A glutamate on a short helix lies at the centre of this site on the DUF4224 domain-containing protein from Burkholderiales. Around it are leucines, an alanine, and a second helix bearing an arginine, a tyrosine and acidic side chains.

The target sequence is: MADLILSSLEIEALTGYKQPAMQLTALKAQGFHRARRNAAGQVVLERAHYDAVCTGREQTAPPPALRPVKPPRLRTVT

The starting binder is an antibody Fv: VH: QVQLQQSDAELVKPGASVKISCKASGYSIRGSSMHWAKQKPEQGLEWIGYIWAGIGAIKYNEKFKGKATLTADKSSSTAYMQLNSLTSEDSAVYFCKRESPPHWGQGTTLTVSS VL: DIQMTQSPASLSVSVGETVTITCRASENINNELAWYQQKQGKSPQLLVYAASKLADGVPSRFSGSGSGTQYSLKINSLQSEDFGSYYCQHSSSLPITFGGGTRLEIK

The two are predicted to dock like this:
């Protein structure tokens, strides 16, 4: 249950940087849009987000980064 | 459930090579780095290196460069470590280990006997 | 390379006693420290990660503490199943290194 986020070693491997600011910039550039820094200044990347981005790359050419799609507004004619 | 199943114990002659496997189930090796460690009887653990097949990253402990070669097959979710030019100093138990969260294989005993 | 100095190397104690094992790193490892338990003939099992966080399923009698270069694992009210070897490991940088181990034996 402690595997919700990538480890610091995994973030360093993924980005090539030790500095949190550079790590975050590199992750965003690689399409990890949910990457962020916590209150302690450490970079956080959720494993589910890593898996989703990387699965998209392996299956096909990556689509344009998709923003969360708002649900269509229900047209309540009542 | 996560499981790392390593290949069976090996008895080999000096100078030979061996390839130890580590099959991951319950997750994909794409998702995390896989580390390898050496443990001699009554001695501590030594880190050999890691491979992260999902991003193509490989790192070695300088002590094991030229001794160990790490590979992986993403389709079978299996990591491998080949050990070359074996000597009696290579006799040990070898473990694979997922980086995060840590999970260890059961170990593979290598005996190099003249 | 970061050297991990673990002490004591061995300890003979009775069930019910409280045990403290220490690890000193040769430089600051920023709480990137794990503790493992290894039973004879078995693989290591995670007890503590990030210096002080208990792994799932680990009894609360285990606790980790420390910062910077000094870290400790404490076992309160030792149980018979706690005997075995204990290792610290840093993951602050490569290469990853382990402490030399502590063999905990029944008195």
């Amino acid at each position: 249950m402690a595997d919700l986020i990538l480890s610091s070693l995994e973030i360093e491997a993924l980005t090539g940087y030790k500095q949190p600011a550079m790590q975050l910039t590199a992750l965003k550039a690689q399409g990890f849009h949910r990457a962020r820094r916590n209150a302690a200044g450490q970079v956080v990347l959720e494993r589910a987000h890593y898996d989703a981005v990387c699965t998209g790359r392996e299956q096909t050419a990556p689509p344009p980064a998709l923003r969360p799609v708002k649900p269509p507004r229900l047209r309540t004619v009542t | 459930q996560v499981q790392l199943q390593q290949s069976d114990a090996e008895l080999v002659k000096p100078g030979a090579s061996v390839k130890i496997s580590c099959k991951a189930s319950g997750y994909s090796i794409r998702g995390s780095s896989m580390h390898w460690a050496k443990q001699k009887p009554e001695q501590g653990l030594e880190w050999i290196g890691y491979i992260w097949a999902g991003i193509g990253a490989i790192k070695y402990n300088e002590k094991f460069k030229g001794k160990a070669t790490l590979t992986a097959d993403k389709s079978s979710s299996t990591a491998y470590m080949q050990l070359n030019s074996l000597t009696s100093e290579d006799s040990a138990v070898y473990f694979c280990k997922r980086e995060s969260p840590p999970h260890w294989g059961q170990g593979t005993t290598l005996t190099v006997s003249s | 390379d970061i050297q991990m100095t673990q002490s004591p190397a061995s300890l003979s104690v009775s069930v019910g006693e409280t045990v403290t094992i220490t690890c000193r790193a040769s430089e600051n490892i920023n709480n990137e420290l794990a503790w493992y338990q290894q039973k004879q003939g078995k693989s290591p099992q995670l007890l503590v990660y990030a210096a002080s966080k208990l792994a799932d399923g680990v009894p609360s009698r285990f606790s980790g503490s420390g910062s910077g270069t000094q870290y400790s694992l404490k076992i309160n009210s030792l149980q018979s199943e706690d005997f075995g070897s204990y290792y610290c490991q840093h993951s602050s940088s490569l290469p990853i290194t382990f402490g030399g181990g502590t063999r905990l034996e029944i008195k």

The prefixes H: and L: mark the antibody's heavy and light chains, and unprefixed residues, such as that central Glu10, belong to the target. Numbering is sequential along each chain. All structures and effects on binding are computed, not measured. Each round alters the parent, meaning the best design so far.

What does H:Ser33Arg/H:Gly54Arg/H:Ser100Glu do to the starting design?

It is predicted to be very damaging. In the parent, H:Ser33 only grazes Glu10, H:Gly54 grazes Tyr50, and H:Ser100 has a backbone hydrogen bond with Arg47. Long, charged side chains may crowd one of these spots, but the variant has no reliable modelled pose to show which. The parent stays.

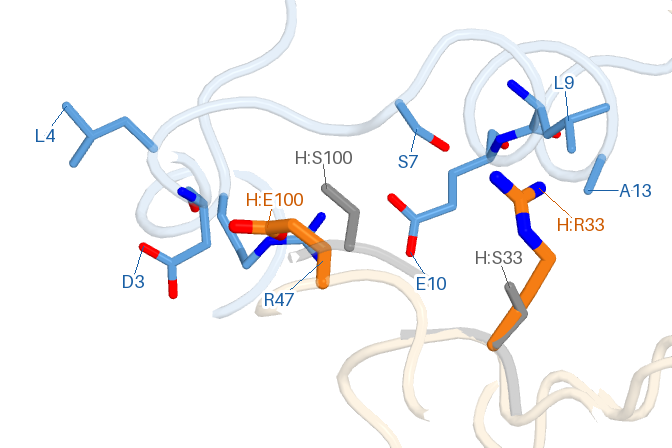
H:Ser100Glu and H:Ser33Arg are shown near Ser7, Glu10 and Arg47, with old side chains gray, new ones orange and target residues blue. Here and below, any dashes link polar atoms that lie close in one sampled model; the text goes by what most predictions agree on, which may be fewer bonds.

How does H:Gly31Ile/H:Glu99Gln fare?

Predicted binding is much weaker, and the pair is dropped. H:Gly31 in CDR-H1 has a backbone hydrogen bond with Arg47, while H:Glu99 in CDR-H3 hydrogen-bonds to Ser7 and rests against Leu9 and Glu10. The variant cannot be placed with confidence, so either the branched isoleucine or the lost charge could be responsible.

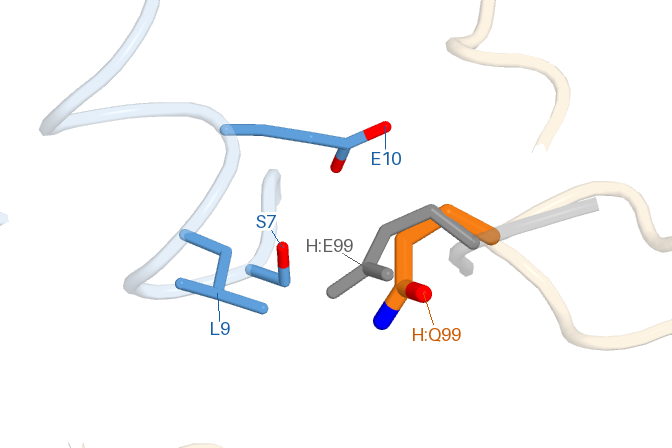
H:Glu99Gln is shown with Ser7, Leu9 and Glu10.

What follows from H:Ile29Phe/H:Gly31Lys/H:Pro101Thr?

The set is predicted to be harmful and is not kept. H:Ile29 has no consistent target contact, H:Gly31 bonds to Arg47, and H:Pro101 leans on Asp3. The changes may disturb the shapes of their loops, though the new pose is too uncertain to tell.

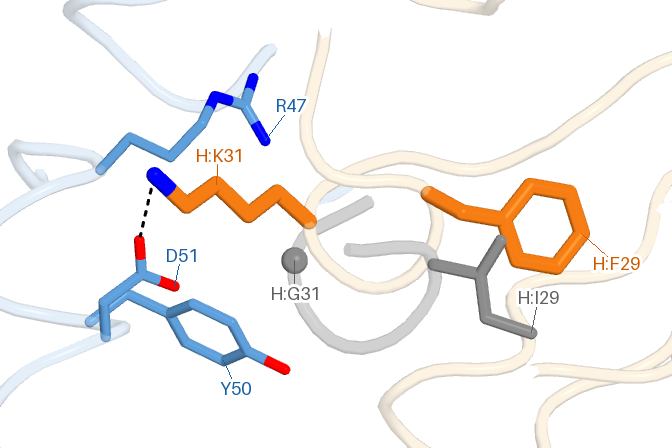
H:Gly31Lys and H:Ile29Phe appear with Arg47, Tyr50 and Asp51.

What is the effect of H:Gly54Arg/H:Glu99Asp/L:Leu94Ile?

Predicted binding is much stronger, and this variant becomes the parent. Where glycine only brushes Tyr50, H:Arg54 reaches from CDR-H2 along the second helix, forming salt bridges with Asp51 and Glu58, lying against Cys54 and hydrogen-bonding to Thr55. The shorter H:Asp99 keeps the bond to Ser7, although its charge sits near that of Glu10. L:Ile94 touches Leu9 more lightly than leucine does.

The pose also shifts: H:Ser33 gains a hydrogen bond to Glu10, while L:Tyr49 loses contact with Ala2 and L:Ser91 with Leu9. An arginine spanning two acids is a plausible source of the gain, but it is not tested alone, and it does not rescue the first round's combination.

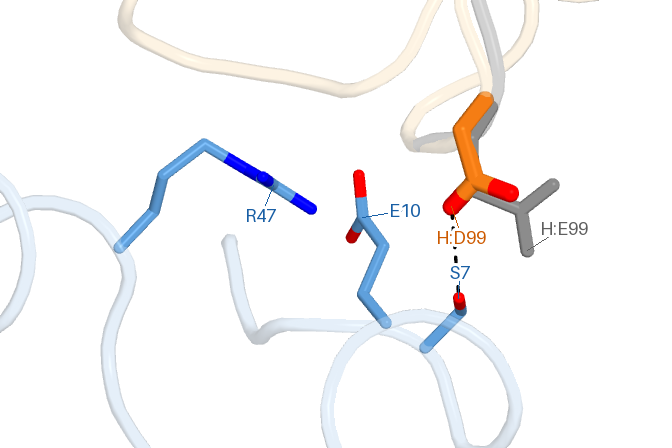
H:Glu99Asp is shown with Ser7, Glu10 and Arg47.

How does H:Arg30Tyr/H:Ser33Thr/H:Arg54Ile compare with this parent?

It is predicted to be severely damaging, so the parent stands. H:Arg30 has a backbone hydrogen bond with Tyr50, and H:Ser33 holds Glu10 through both backbone and side chain. No dependable pose emerges, but isoleucine cannot replace the salt bridges of H:Arg54, and threonine's extra methyl may crowd Glu10.

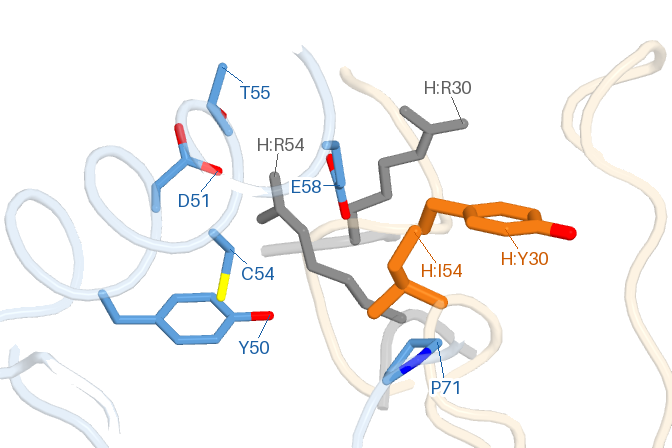
H:Arg54Ile and H:Arg30Tyr appear with Tyr50, Asp51, Cys54, Thr55 and Glu58.

What happens with H:Gly31Asp/H:Ser33His/L:Ser92Asn?

Predicted binding falls sharply, and the set is discarded. Histidine removes the hydroxyl that H:Ser33 offers Glu10, and aspartate at H:31, the position bonded to Arg47, might be repelled by nearby Asp51. L:Ser92 only skims Leu9 and Lys18 in the parent. These reasons are inferences, since the variant's placement is unresolved.

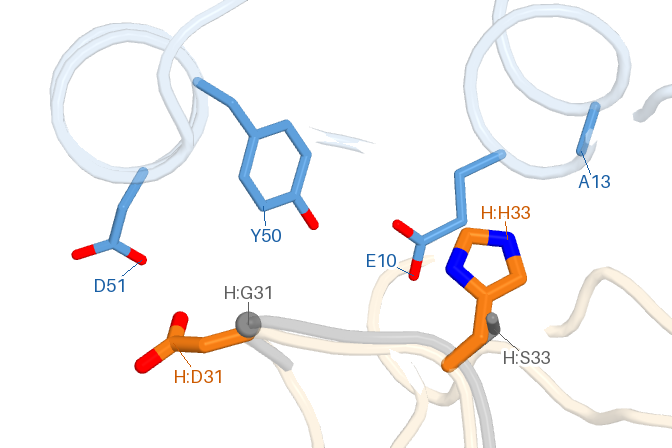
H:Ser33His and H:Gly31Asp are drawn with Glu10, Ala13, Tyr50 and Asp51.

What comes of the two aromatic side chains in H:Ser100Tyr/L:Ser92Phe?

They are predicted to be harmful and are left behind. Both serines make only glancing contacts, whereas H:Tyr100 rests on Asp3 and L:Phe92 lies against Lys18, with a backbone hydrogen bond to it. The added contacts do not explain the loss, though covering charged residues without pairing their charges may carry a cost.

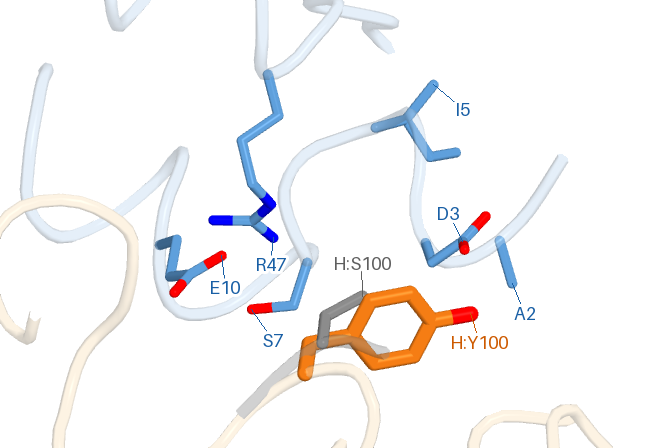
H:Ser100Tyr is shown with Ala2, Asp3, Ile5, Ser7, Glu10 and Arg47.

Where does H:Arg54Gly/H:Ser100Phe/L:Ile94Leu lead?

It leads to much weaker predicted binding, and the parent is retained. Glycine gives up the side chain that reaches Asp51, Cys54, Thr55 and Glu58, while the other two changes replace residues in only light contact. This fits an important role for H:Arg54, but the pose is uncertain and the bulky H:Phe100 may share the blame.

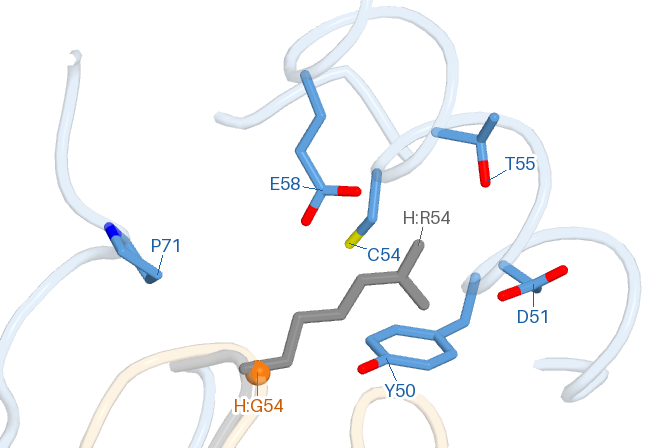
H:Arg54Gly appears with Tyr50, Asp51, Cys54, Thr55 and Glu58.

How does the design respond to H:Ser28Thr/H:Gly31Arg/L:Ser92Asp?

The set is predicted to be advantageous, and all three changes carry forward. H:Arg31 keeps glycine's backbone hydrogen bond with Arg47, lies against that residue and adds a salt bridge to Asp51. Position H:28 stays out of steady contact, and L:Asp92 still only skims Leu9 and Lys18. Another positive charge facing the acidic helix is the likeliest explanation, although it is not isolated.

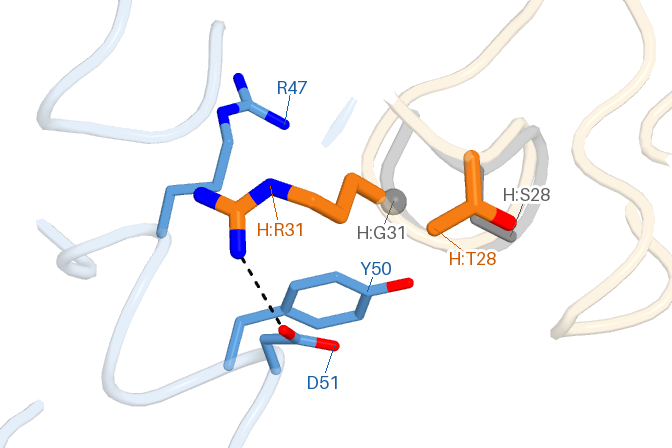
H:Gly31Arg and H:Ser28Thr are drawn with Arg47, Tyr50 and Asp51.

What does H:Ser32Asn/H:Asp99Lys bring?

It is predicted to be very harmful and is not adopted. In the parent, H:Ser32 hydrogen-bonds to Glu10, and H:Asp99 bonds to Ser7 while sitting close to the like charge of Glu10. Lysine might seem a natural partner for that glutamate, yet the variant finds no convincing pose. Lysine may be too long or too near Arg47, or asparagine may fit poorly.

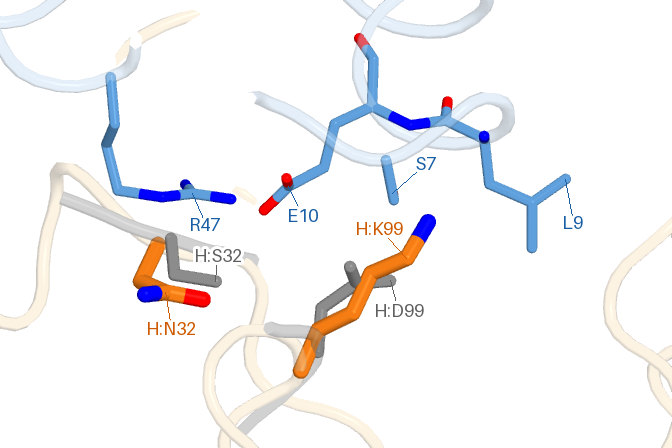
H:Asp99Lys and H:Ser32Asn are shown with Ser7, Leu9, Glu10 and Arg47.

How does H:Trp52Met/L:Ile94Glu turn out?

Predicted binding is far weaker, leaving the parent in place. H:Trp52 covers Glu10, Ala13, Leu14 and Tyr50 and hydrogen-bonds to that tyrosine, so it spans both helices. Flexible methionine probably cannot stand in for the broad ring, and L:Glu94 would put a charge beside nonpolar Leu9. The two effects are not separated, and the modelled pose is unreliable.

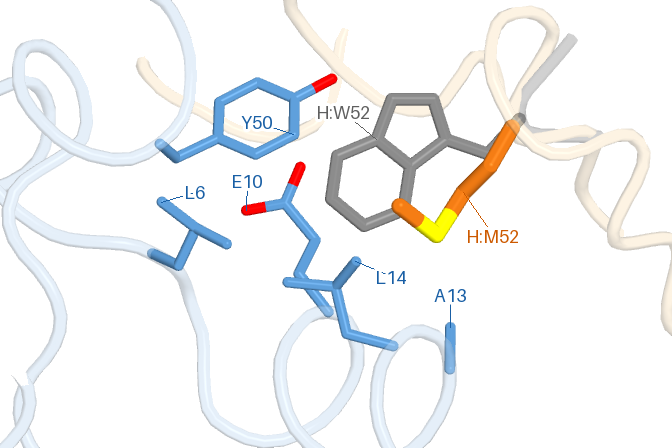
H:Trp52Met appears with Leu6, Glu10, Ala13, Leu14 and Tyr50.

What results from H:Asp99Phe/H:Ser100Asn?

The pair is predicted to be highly damaging and is set aside. Phenylalanine removes the like charge beside Glu10 but also the group that bonds to Ser7, and asparagine enlarges a serine that makes only faint contact. The variant cannot be positioned reliably, but this round again suggests that H:99 suits an acid.

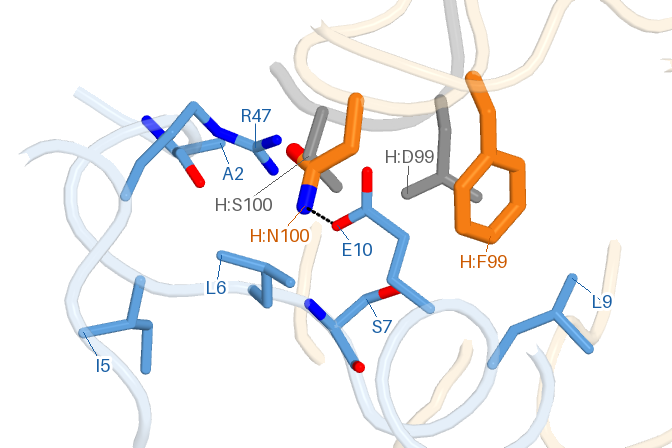
H:Ser100Asn and H:Asp99Phe are drawn with Ala2, Ser7, Leu9, Glu10 and Arg47.

What happens when H:Pro101Ala/H:Pro102Gly replaces both CDR-H3 prolines?

The pair is predicted to be helpful and passes into the parent. H:Pro101 rests on Asp3, whereas alanine merely brushes Ala2, and H:102 has no steady contact either way. Elsewhere, H:Arg98 settles against Asp3, H:Ser33 presses on Glu10, and H:Ser32 moves its hydrogen bond from Glu10 to Arg47, while H:Tyr50 loses its packing with Ala13. A less rigid loop may let these neighbours settle into a better fit.

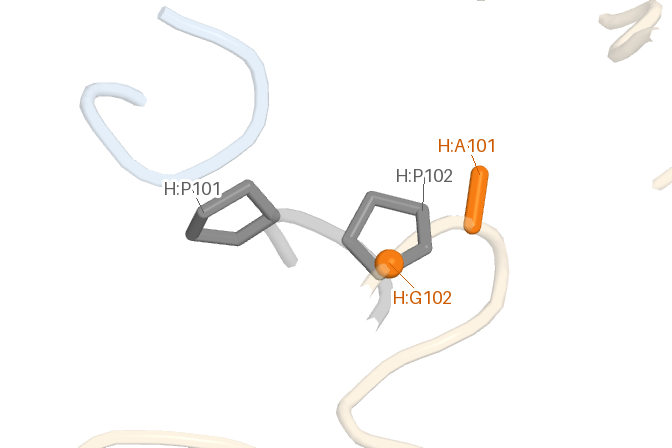
H:Pro101Ala and H:Pro102Gly are shown with no target residue near enough to be drawn.

How does H:Arg30Lys/H:Ser32Asp/H:Ile55Leu perform?

Predicted binding is much weaker, and none of the changes is kept. H:Lys30 trades a backbone bond with Tyr50 for a salt bridge to Glu58, and H:Leu55 covers Ala13 and Leu14 as isoleucine does. H:Asp32 turns serine's hydrogen bond with Arg47 into a salt bridge but brings another negative charge close to Glu10. H:Arg31 loses its bonds to Arg47 and Asp51, and H:Ser33 its packing on Glu10. This disturbance at the centre seems to outweigh the new salt bridges, including one from L:Asp92 to Lys18.

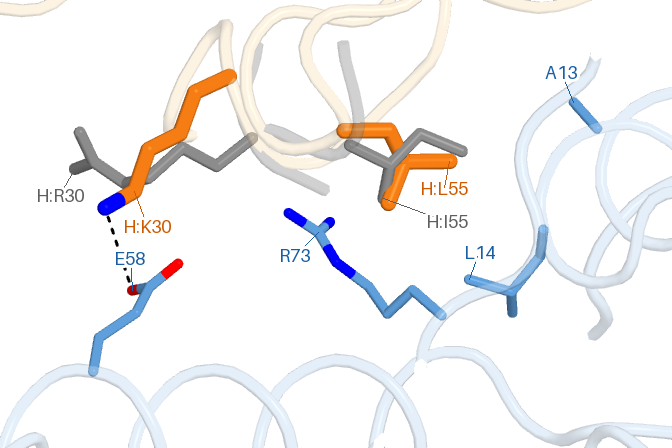
H:Ile55Leu and H:Arg30Lys appear with Ala13, Leu14, Glu58 and Arg73.

What is the outcome of H:Arg31Gln/H:Tyr50Phe?

It is predicted to be tolerated, with binding about unchanged, and the parent stays. H:Gln31 preserves the backbone bond with Arg47 and replaces the salt bridge to Asp51 with a hydrogen bond. H:Phe50 sits more firmly on Ala13 than tyrosine does, while H:Trp52 loses its packing there and H:Arg54 its packing on the target's Tyr50. A long neutral donor apparently can serve at H:31, unless the phenylalanine offsets a loss.

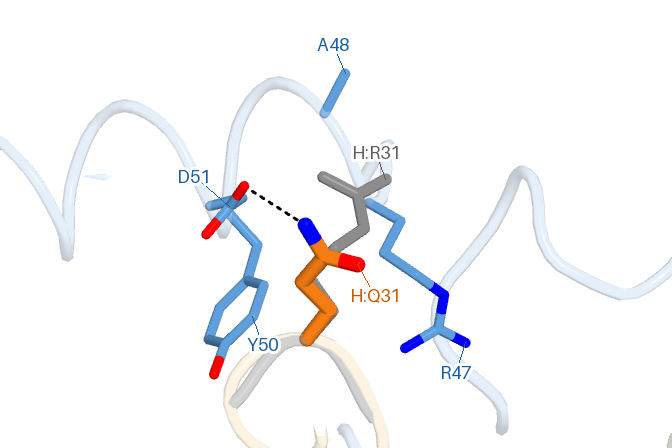
H:Arg31Gln is shown with Arg47, Ala48, Tyr50 and Asp51.

What does H:Arg30Pro/H:Arg31Lys/L:Asn30Arg do?

It is predicted to be damaging and goes no further. H:Lys31 reproduces arginine's contacts with Arg47 and Asp51, so suspicion falls on the other changes. H:Pro30 loses the backbone bond with Tyr50, and L:Arg30, replacing an asparagine that grazes Gln42, meets the like charge of Lys18. L:Asp92 gains a salt bridge to Lys18, but the hydrogen bonds from H:Ser32 to Arg47 and H:Arg54 to Tyr50 disappear.

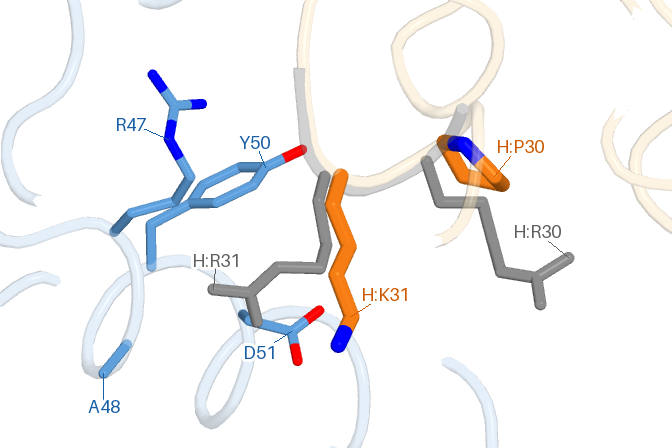
H:Arg31Lys and H:Arg30Pro are drawn with Arg47, Ala48, Tyr50 and Asp51.

How does H:Arg30Ile/H:Arg31Phe/L:Asp92Ile compare with the parent?

Its predicted binding is far weaker, so it is rejected. H:Ile30 loses the backbone bond with Tyr50, and L:Ile92 the one with Lys18. H:Phe31 leaves Arg47 and Asp51 to lie on Cys54 and Glu58, with a backbone bond to Tyr50. In the shifted pose, H:Ser33 loses its hold on Glu10 and H:Arg54 approaches the positive Arg57. New links from H:Lys74 to Glu58 and H:Ser100 to Ser7 apparently do not compensate.

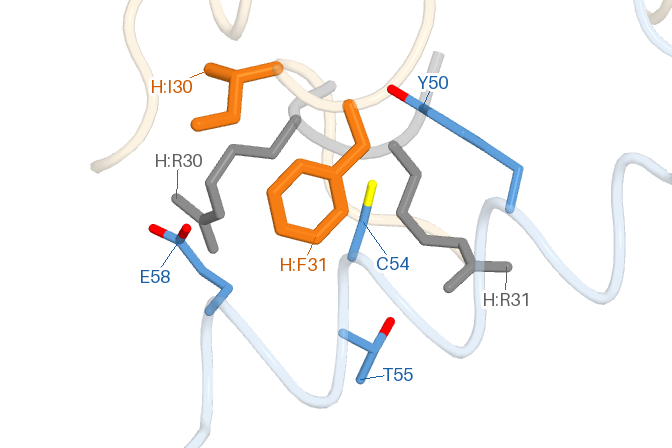
H:Arg31Phe and H:Arg30Ile appear with Tyr50, Cys54, Thr55 and Glu58.

The best design overall comes from the round that replaces both prolines, and its predicted binding is much stronger than the start's, with a confidently modelled interface. It carries H:Ser28Thr/H:Gly31Arg/H:Gly54Arg/H:Glu99Asp/H:Pro101Ala/H:Pro102Gly and L:Ser92Asp/L:Leu94Ile.

Its sequence is: VH: QVQLQQSDAELVKPGASVKISCKASGYTIRRSSMHWAKQKPEQGLEWIGYIWARIGAIKYNEKFKGKATLTADKSSSTAYMQLNSLTSEDSAVYFCKRDSAGHWGQGTTLTVSS VL: DIQMTQSPASLSVSVGETVTITCRASENINNELAWYQQKQGKSPQLLVYAASKLADGVPSRFSGSGSGTQYSLKINSLQSEDFGSYYCQHSDSIPITFGGGTRLEIK

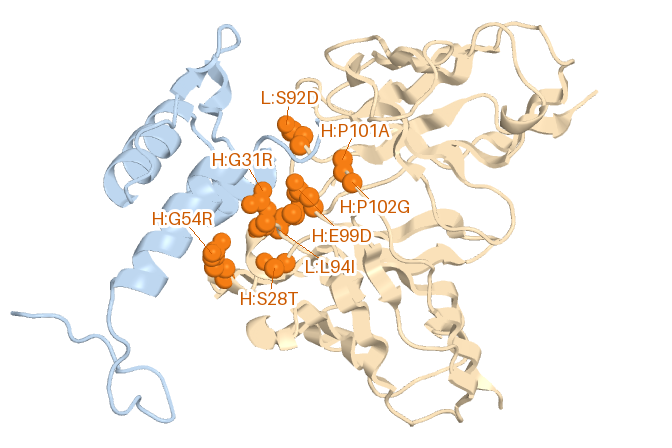
The whole final complex is shown with the target pale blue, the binder pale orange and the side chains that differ from the start as orange spheres.

Against this target, the predictions favor arginine at H:54 to span Asp51 and Glu58, and a long hydrogen-bond donor, arginine or glutamine, at H:31 to reach Asp51. They favor tryptophan at H:52 between the helices, with aliphatic side chains at H:55 over Ala13 and Leu14 and at L:94 and L:96 over Leu9. Around Glu10 they favor small serines at H:32 and H:33, plus an aspartate at H:99 that bonds to Ser7 and pairs with Arg47. Small, flexible residues at H:101 and H:102 accompany a salt bridge from H:Arg98 to Asp3.

Because the changes come in groups, each preference is an inference. The predictions disfavor added bulk or charge around Glu10, aromatic rings at H:100, nonpolar replacements for the arginines facing the acidic helix, and positive charge beside Lys18.